Minibinder design against a lactose/cellobiose transporter subunit

The target is PTS lactose/cellobiose transporter subunit IIA from an Erysipelotrichaceae bacterium: MNKTVESSITQLIGYAGAARSNYIKAIDAVSDGEEFDKLIAEGDNWYDLAHQAHFRLLKENPEGNLNSFLLMVHAEDQLTSAETFRIIAEKIRTIVIN

The starting binder has 79 residues: SEEKKIVAQLILKVAFRAMRSIIRIAENNEDPSEEVKEKKDELVKRLIEILEELKKGDPDLEELIKELIKIKVEIYELQ

In silico complex, binder last:
């Protein structure tokens, strides 16, 4: 596997994980609106970096190679997981605070 | 083959994710230019074509993956 592609996959997984971690912490802090908003914003910063890594990965790996596609899908699953936790965090806040 | 079925399912998953991204961009853009509207329509049509090809008996999965990646790059460029 290309070293640059490997780096972009690693970054995508790492940044998505950091975003997810912050969104989970936001759920833990749902009763504290200021802390909740802060943790969501921190998660969003990591999420933006994850999307940047995703864009680089797509541009660096234009081939239809099956092996690299499988790894790309796995990395995308981490990004989707982070997005899901953000949605859940916002819904829980709506239920608990409002 | 079983491997081809699994890869086809992954292509489908990624294609639906791409469709959701286009819809989200449309929802967040109150007043898109005609060029943006036309590009979104083109991307949706190309995604539907991938879905149609997956329904055929022996789709060229690597070619569909290549097209799918190209579409996803173009979605990012739209944002």
């Amino acid at each position: 596997m290309n070293k640059t592609v490997e780096s972009s996959i690693t970054q995508l997984i790492g940044y998505a994980g950091a975003a997810r971690s912050n969104y989970i912490k936001a759920i833990d802090a749902v009763s504290d609106g200021e802390e909740f908003d802060k943790l969501i914003a921190e998660g969003d910063n990591w999420y933006d970096l994850a999307h940047q890594a995703h864009f680089r990965l797509l541009k660096e790996n234009p081939e239809g190679n099956l092996n690299s596609f499988l790894l790309m899908v796995h990395a995308e699953d981490q990004l989707t997981s982070a997005e899901t936790f953000r949605i859940i965090a916002e819904k829980i806040r709506t239920i608990v605070i409002n | 083959s079983e491997e081809k079925k699994i890869v086809a399912q992954l292509i489908l998953k990624v294609a639906f994710r791409a469709m959701r991204s286009i819809i989200r961009i449309a929802e967040n853009n109150e007043d898109p230019s005609e060029e943006v509207k036309e590009k979104k329509d083109e991307l949706v049509k190309r995604l539907i074509e991938i879905l149609e090809e997956l329904k055929k008996g022996d789709p060229d999965l690597e070619e569909l993956i290549k097209e799918l990646i190209k579409i996803k790059v173009e979605i990012y460029e739209l944002q």

The site spans two target helices and the loop between them. It runs from His51, His54, Phe55 and Leu58, across a hydrophobic patch of Leu66, Phe69, Leu70 and Val73, to the acidic Glu76 and Asp77 and nearby Thr80. The binder meets it with helices 1 and 3. All structures and binding outcomes here are computed, not measured. Every mutation is in the binder, and each design is built on and compared with the current lead, initially the starting sequence.

Do lysine 13 to glutamate, arginine 17 to aspartate and tyrosine 76 to tryptophan strengthen, weaken or preserve binding?

Prediction: They weaken it greatly, leaving no reliable pose. Lys13 and Arg17 originally form salt bridges with target Asp77, so acids here probably repel it. Tryptophan's effect on Tyr76's hydrogen bonds to target His51 and His54 is unknown.

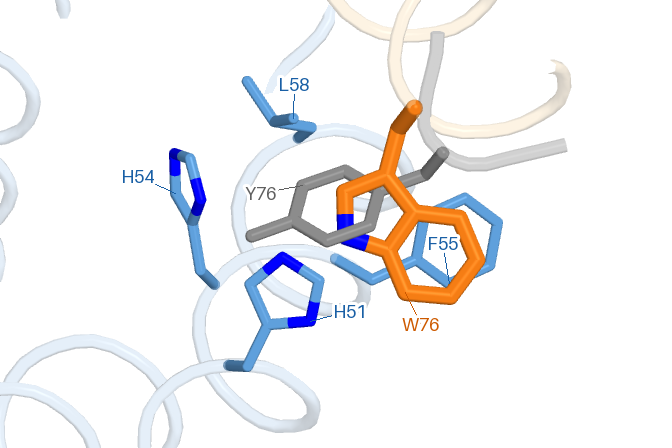
Tyrosine 76 to tryptophan beside target His51, His54, Phe55 and Leu58, with the old side chain gray, the new orange and target residues blue. These views use one predicted model apiece and draw its polar contacts as dashes; the discussion ignores those that don't recur across predictions.

Would isoleucine 11 to valine, arginine 17 to leucine and leucine 68 to phenylalanine raise or lower binding?

Prediction: Lower it sharply, with the binder's placement uncertain. Leucine cannot reproduce Arg17's salt bridges, and the other mutations resize side chains that rest on target Phe69.

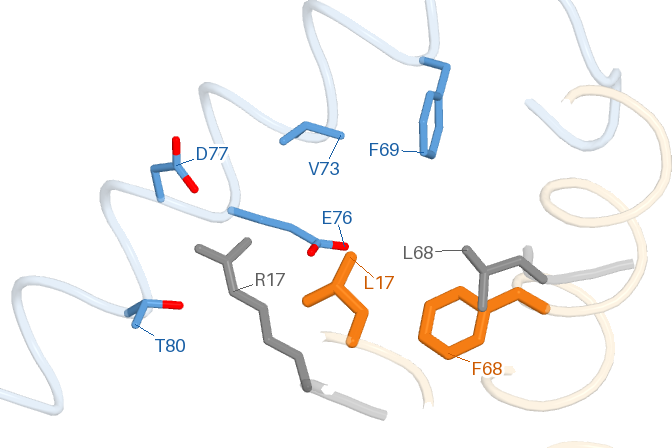
Arginine 17 to leucine and leucine 68 to phenylalanine, overlaid on the earlier pose near target Phe69, Glu76 and Asp77.

Do arginine 17 to methionine, glutamate 62 to tyrosine and valine 73 to isoleucine improve affinity?

Prediction: No, it drops steeply, and no dependable pose emerges. Methionine is long but uncharged, which may explain the loss, though the lead's contacts from Glu62 to target Leu66 and Val73 to target Leu58 are also at stake.

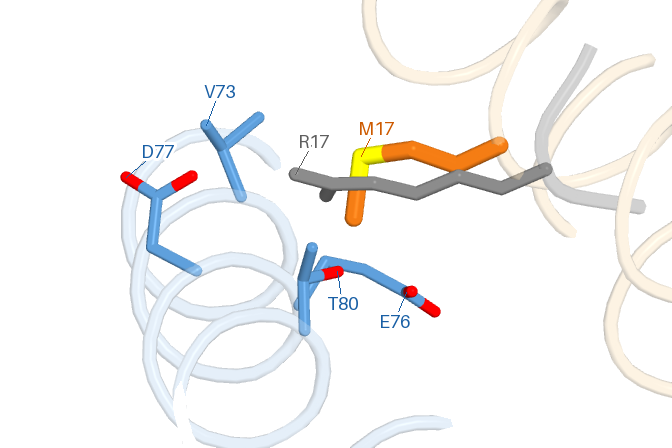
Arginine 17 to methionine near target Glu76, Asp77 and Thr80.

Do glutamate 3 to lysine, leucine 10 to glutamine and tyrosine 76 to histidine bring stronger binding?

Prediction: Yes, and this design becomes the current lead. Unlike the glutamate, Lys3 engages the target, lying against Leu66 and hydrogen bonding to Asn67. Gln10 keeps target Val73 and adds Leu70. The smaller His76 gives up target Leu58 and the hydrogen bonds to His51, but still sits against His51, His54 and Phe55. Wider coverage by helix 1 may contribute.

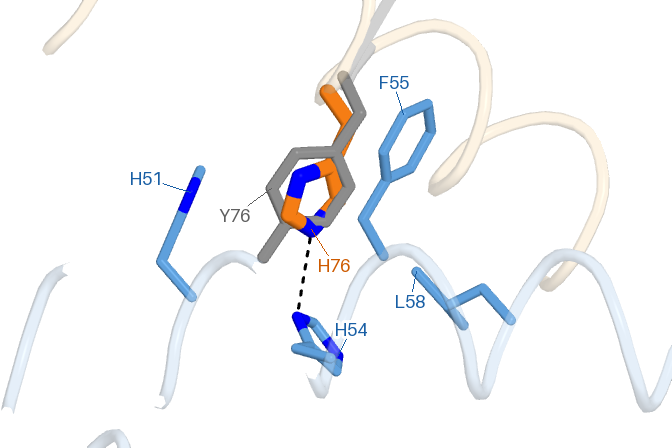
Tyrosine 76 to histidine beside target His51, His54, Phe55 and Leu58.

Would skipping isoleucine 6 to serine, isoleucine 65 to leucine and glutamine 79 to leucine mean missing a better binder?

Prediction: No, binding declines heavily. Position 65 loses target Leu66, suggesting that shape matters as well as hydrophobicity. Leu79 cannot make the glutamine's hydrogen bond to target His51, while Ser6 forfeits only a faint contact.

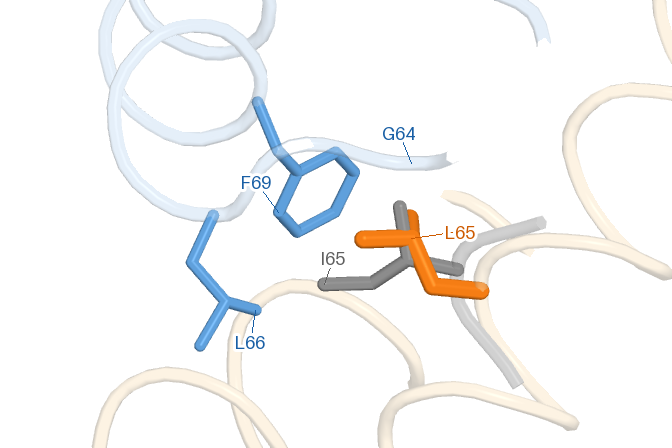
Isoleucine 65 to leucine near target Gly64, Leu66 and Phe69.

What is the call on valine 7 to alanine, lysine 40 to alanine and isoleucine 48 to asparagine: keep, cut or indifferent?

Prediction: Indifferent; binding is about flat, and the lead stays. Ala7 only grazes target Leu66, Phe69 and Leu70, where valine sits snugly, so that packing seems dispensable. Positions 40 and 48 lie on helix 2, off the interface.

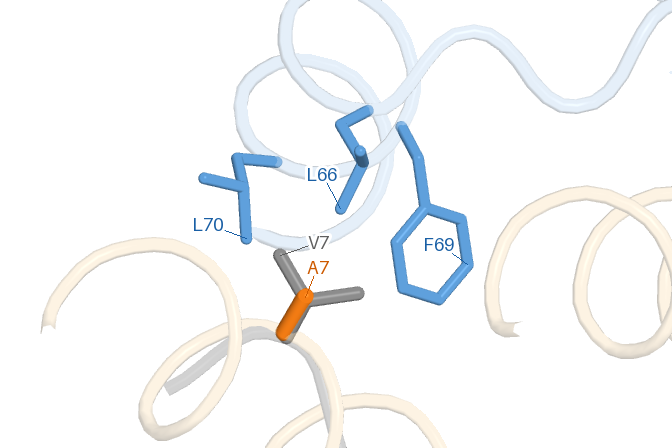
Valine 7 to alanine near target Leu66, Phe69 and Leu70.

Do valine 7 to glycine, glutamine 10 to glycine and histidine 76 to phenylalanine strengthen, weaken or preserve binding?

Prediction: They roughly preserve it, without displacing the lead. Both glycines largely let go of the hydrophobic patch. Phe76 loses the hydrogen bond to target His54 but reaches Leu58, and the binder's Ile6 and Val14 gain packing, perhaps compensating.

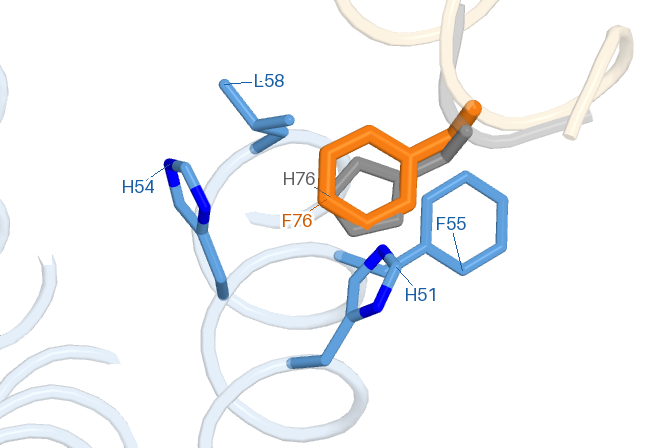
Histidine 76 to phenylalanine beside target His51, His54, Phe55 and Leu58.

Would isoleucine 11 to phenylalanine, lysine 13 to threonine and valine 14 to glutamate raise or lower binding?

Prediction: Lower it considerably. Phe11 still meets target Phe69, but Thr13 loses the salt bridge, and Glu14 puts negative charge near target Glu76 and Asp77. Repulsion probably replaces attraction.

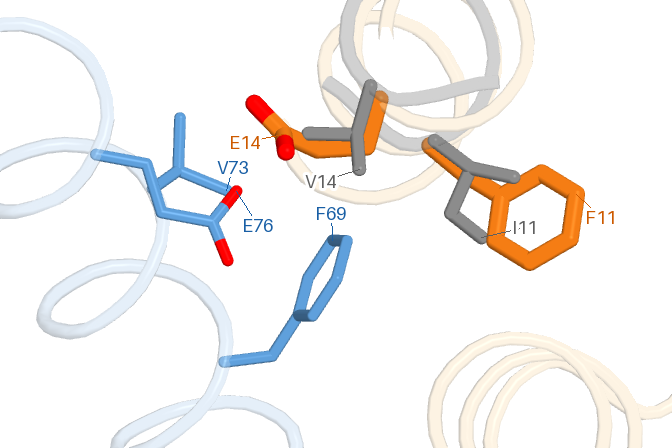
Valine 14 to glutamate and isoleucine 11 to phenylalanine near target Phe69, Val73 and Glu76.

Do lysine 5 to arginine, lysine 72 to glutamine and valine 73 to isoleucine improve affinity?

Prediction: Yes, and all three enter the current lead. Position 5 stays off the interface. Gln72 still lies on target Leu58 but loses the salt bridge to Glu76. Ile73 meets target Leu58 and Lys59 as valine does, perhaps filling the space better. The contacts alone do not explain the gain.

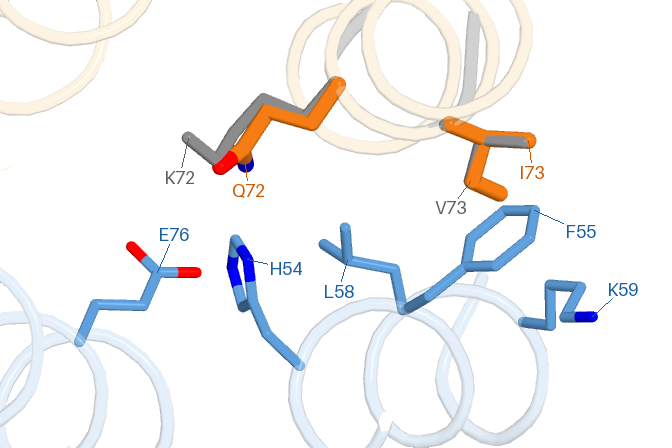
Valine 73 to isoleucine and lysine 72 to glutamine near target Leu58, Lys59 and Glu76.

Do isoleucine 6 to threonine, glutamate 34 to aspartate and valine 36 to glycine bring stronger binding?

Prediction: No, binding about matches the lead, which stays. Position 6 just brushes target Leu70 either way, and the helix 2 positions make no lasting contact.

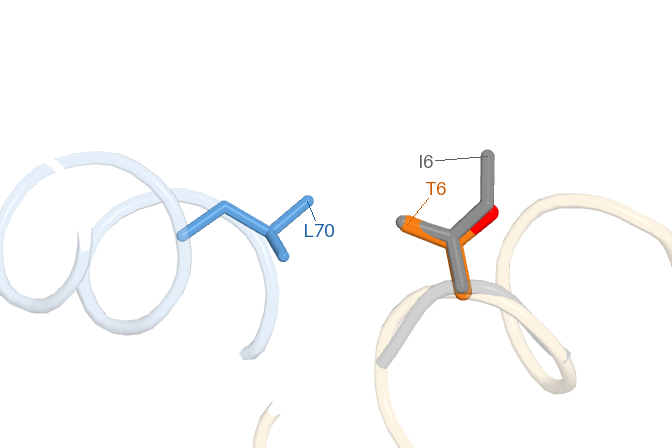
Isoleucine 6 to threonine near target Leu70.

Would passing over arginine 17 to methionine, glutamate 62 to arginine and isoleucine 73 to arginine mean missing a better binder?

Prediction: No, binding falls a long way. Met17 touches target Glu76 but sacrifices the salt bridge to Asp77 and hydrogen bond to Thr80. Arg62 loosens from target Gly64 and Leu66, while Arg73 keeps its packing but brings positive charge beside target Lys59.

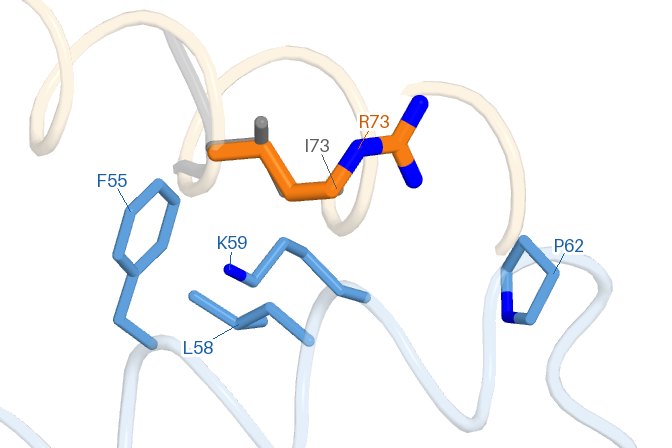
Isoleucine 73 to arginine near target Phe55, Leu58, Lys59 and Pro62.

Keep, cut or indifferent: lysine 3 to glutamate, glutamine 10 to glycine and proline 32 to leucine?

Prediction: Cut; binding worsens. Glu3 abandons target Leu66 and Asn67, Gly10 scarcely reaches the hydrophobic patch, and the binder's Arg17 loses its salt bridge. Position 32 is off the interface. Gly10 is tolerated in an earlier design, so Lys3's removal is a plausible cause.

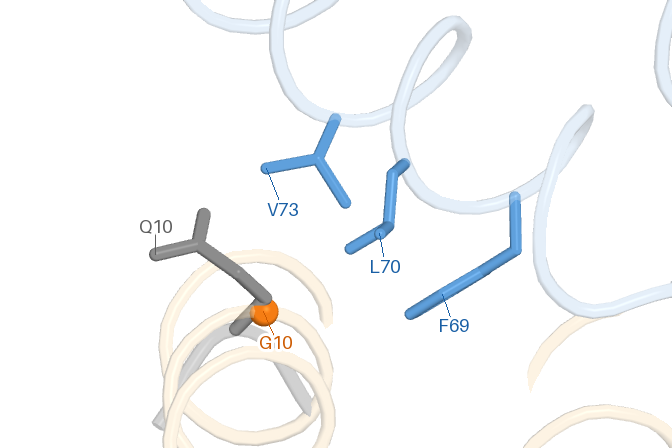
Glutamine 10 to glycine near target Phe69, Leu70 and Val73.

Do isoleucine 65 to valine, isoleucine 69 to leucine and isoleucine 73 to valine strengthen, weaken or preserve binding?

Prediction: They weaken it. The valines keep their partners with less bulk, but Leu69 loses target Leu58, and the binder's Lys3 slips off target Leu66. Helix 3 seems to need a close fit.

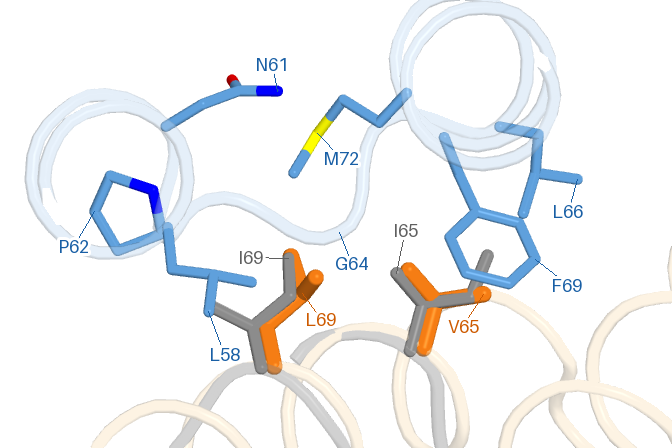
Isoleucine 69 to leucine and isoleucine 65 to valine near target Leu58, Pro62, Leu66, Phe69 and Met72.

Would arginine 17 to aspartate, leucine 68 to glutamine and histidine 76 to glutamate raise or lower binding?

Prediction: Lower it markedly. Asp17 loses target Asp77 and Thr80, and the polar Gln68 leaves target Phe69. The binder's new Glu76 hydrogen bonds to target His51 but lets go of His54. Both charge pairing and packing appear to suffer.

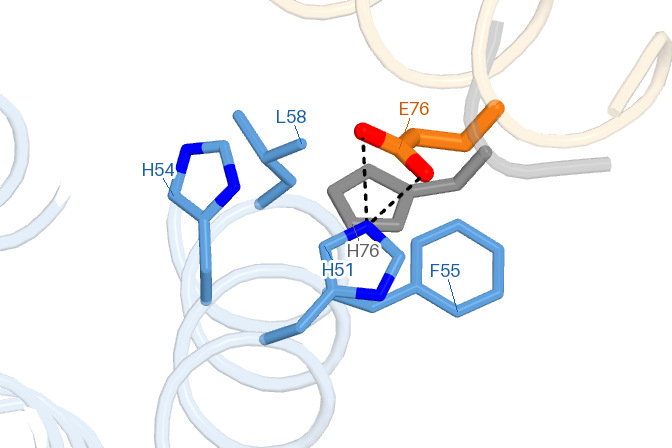
Histidine 76 to glutamate beside target His51, His54, Phe55 and Leu58.

Do lysine 13 to glutamine, glutamate 62 to methionine and glutamate 77 to aspartate improve affinity?

Prediction: No, it drops substantially. Gln13 offers target Asp77 a hydrogen bond in place of a salt bridge, probably a poor trade. Met62 loses target Leu66, and the shortened residue 77 hardly reaches target Phe55. The binder's Lys3 also disengages.

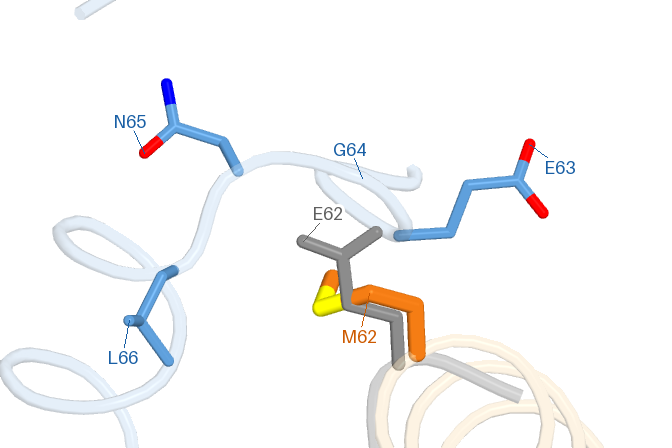
Glutamate 62 to methionine near target Glu63, Gly64, Asn65 and Leu66.

Do isoleucine 11 to phenylalanine, isoleucine 65 to alanine and glutamine 79 to lysine bring stronger binding?

Prediction: No, binding weakens. Phe11 gains target Leu66, but Ala65 loses it, as do the binder's Lys3 and Val7. The larger ring apparently cannot make up the difference. Position 79 only skims target His51 either way.

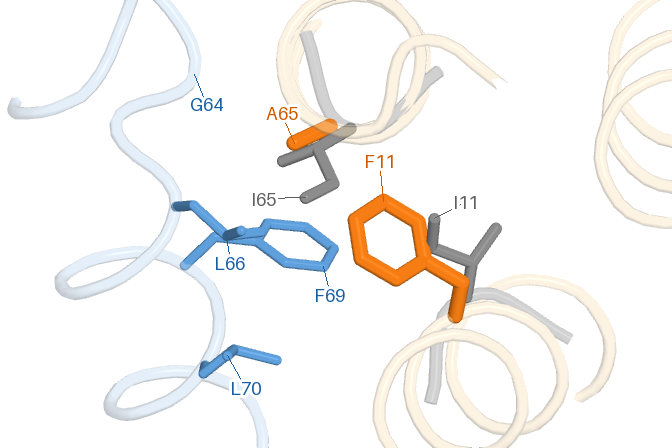
Isoleucine 65 to alanine and isoleucine 11 to phenylalanine near target Gly64, Leu66, Phe69 and Leu70.

Would leaving out glutamate 62 to glutamine, isoleucine 65 to glycine and isoleucine 73 to alanine mean missing a better binder?

Prediction: No, binding declines severely. Firm packing against target Leu58, Lys59, Gly64, Leu66 and Phe69 fades to glancing contact at these positions, and glycine may also destabilize the helix. A new salt bridge from the binder's Glu77 to target Lys59 does not rescue it.

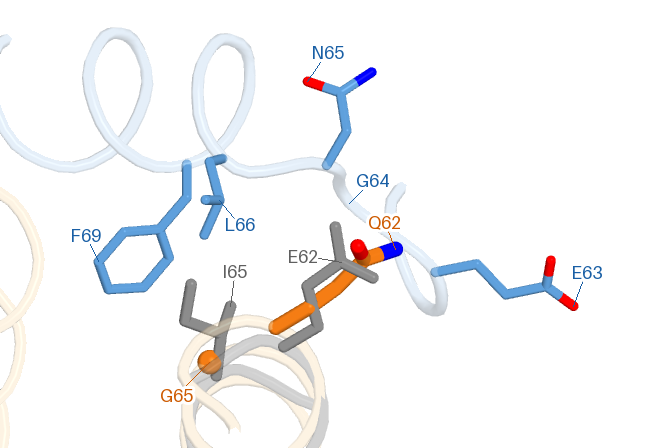
Glutamate 62 to glutamine and isoleucine 65 to glycine near target Gly64, Leu66 and Phe69.

What about valine 14 to isoleucine, arginine 17 to phenylalanine and glutamine 72 to arginine: keep, cut or indifferent?

Prediction: Cut; binding is much worse. Ile14 keeps target Val73, and Arg72 restores a salt bridge to target Glu76. Phe17, however, merely rests on target Thr80, and the lost pairing with Asp77 probably dominates.

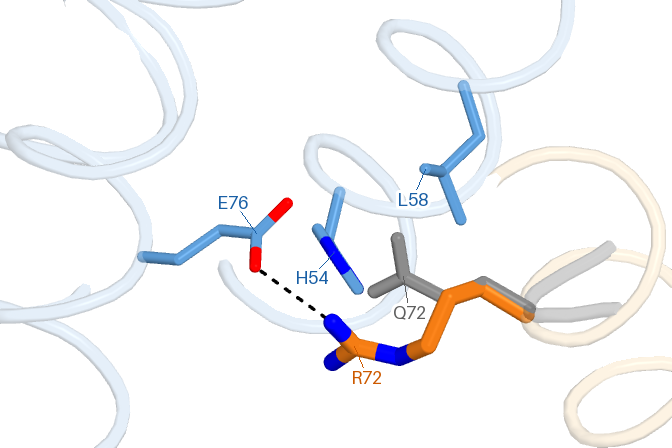
Glutamine 72 to arginine near target His54, Leu58 and Glu76.

Do arginine 20 to leucine, glutamine 72 to methionine and glutamine 79 to phenylalanine strengthen, weaken or preserve binding?

Prediction: They weaken it. Met72 keeps target Leu58, while Leu20 and Phe79 lose faint contacts with target Thr80 and His51, and the binder's Gln10 leaves target Phe69. These small shifts give no clear explanation.

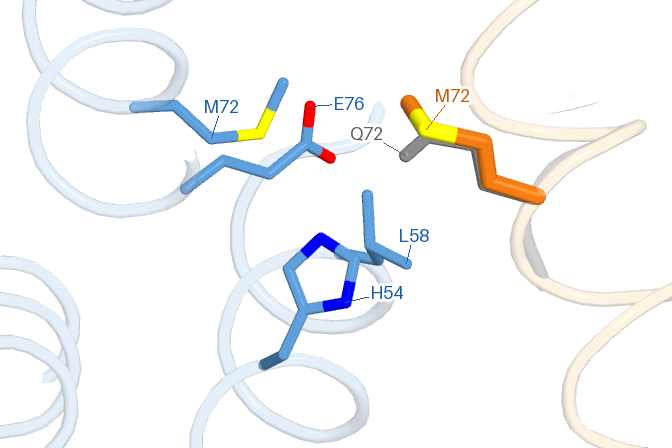
Glutamine 72 to methionine near target His54, Leu58, Met72 and Glu76.

The best design overall, predicted to bind better than the start and with a confidently modelled interface, carries Lys3, Arg5, Gln10, Gln72, Ile73 and His76: SEKKRIVAQQILKVAFRAMRSIIRIAENNEDPSEEVKEKKDELVKRLIEILEELKKGDPDLEELIKELIKIQIEIHELQ

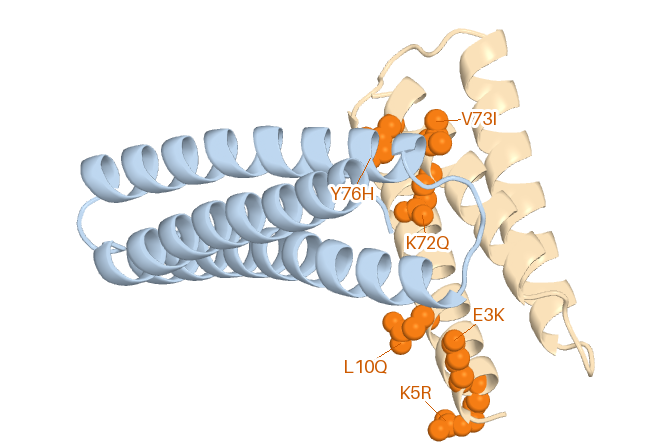
The final complex, with the target pale blue, the binder pale orange and side chains that differ from the start as orange spheres.

What does this target want? Because mutations come in groups, individual roles are inferred. The predictions favor positive Lys13 and Arg17 facing target Asp77, and every design replacing either fares far worse. They also favor close hydrophobic packing, with Ile65 and Leu68 on target Phe69, and Ile69 and Ile73 on target Leu58. Lys3 and Glu62 suit the edge around target Leu66, and a histidine or phenylalanine ring at 76 suits target His51, His54 and Phe55.

Positions 7 and 10 can tolerate small residues, the tested helix 2 positions accept change, and position 72 needs no salt bridge. The predictions argue against acids at 13, 14 or 17, neutral substitutes for Lys13 or Arg17, and shrinking or reshaping the isoleucines of helix 3.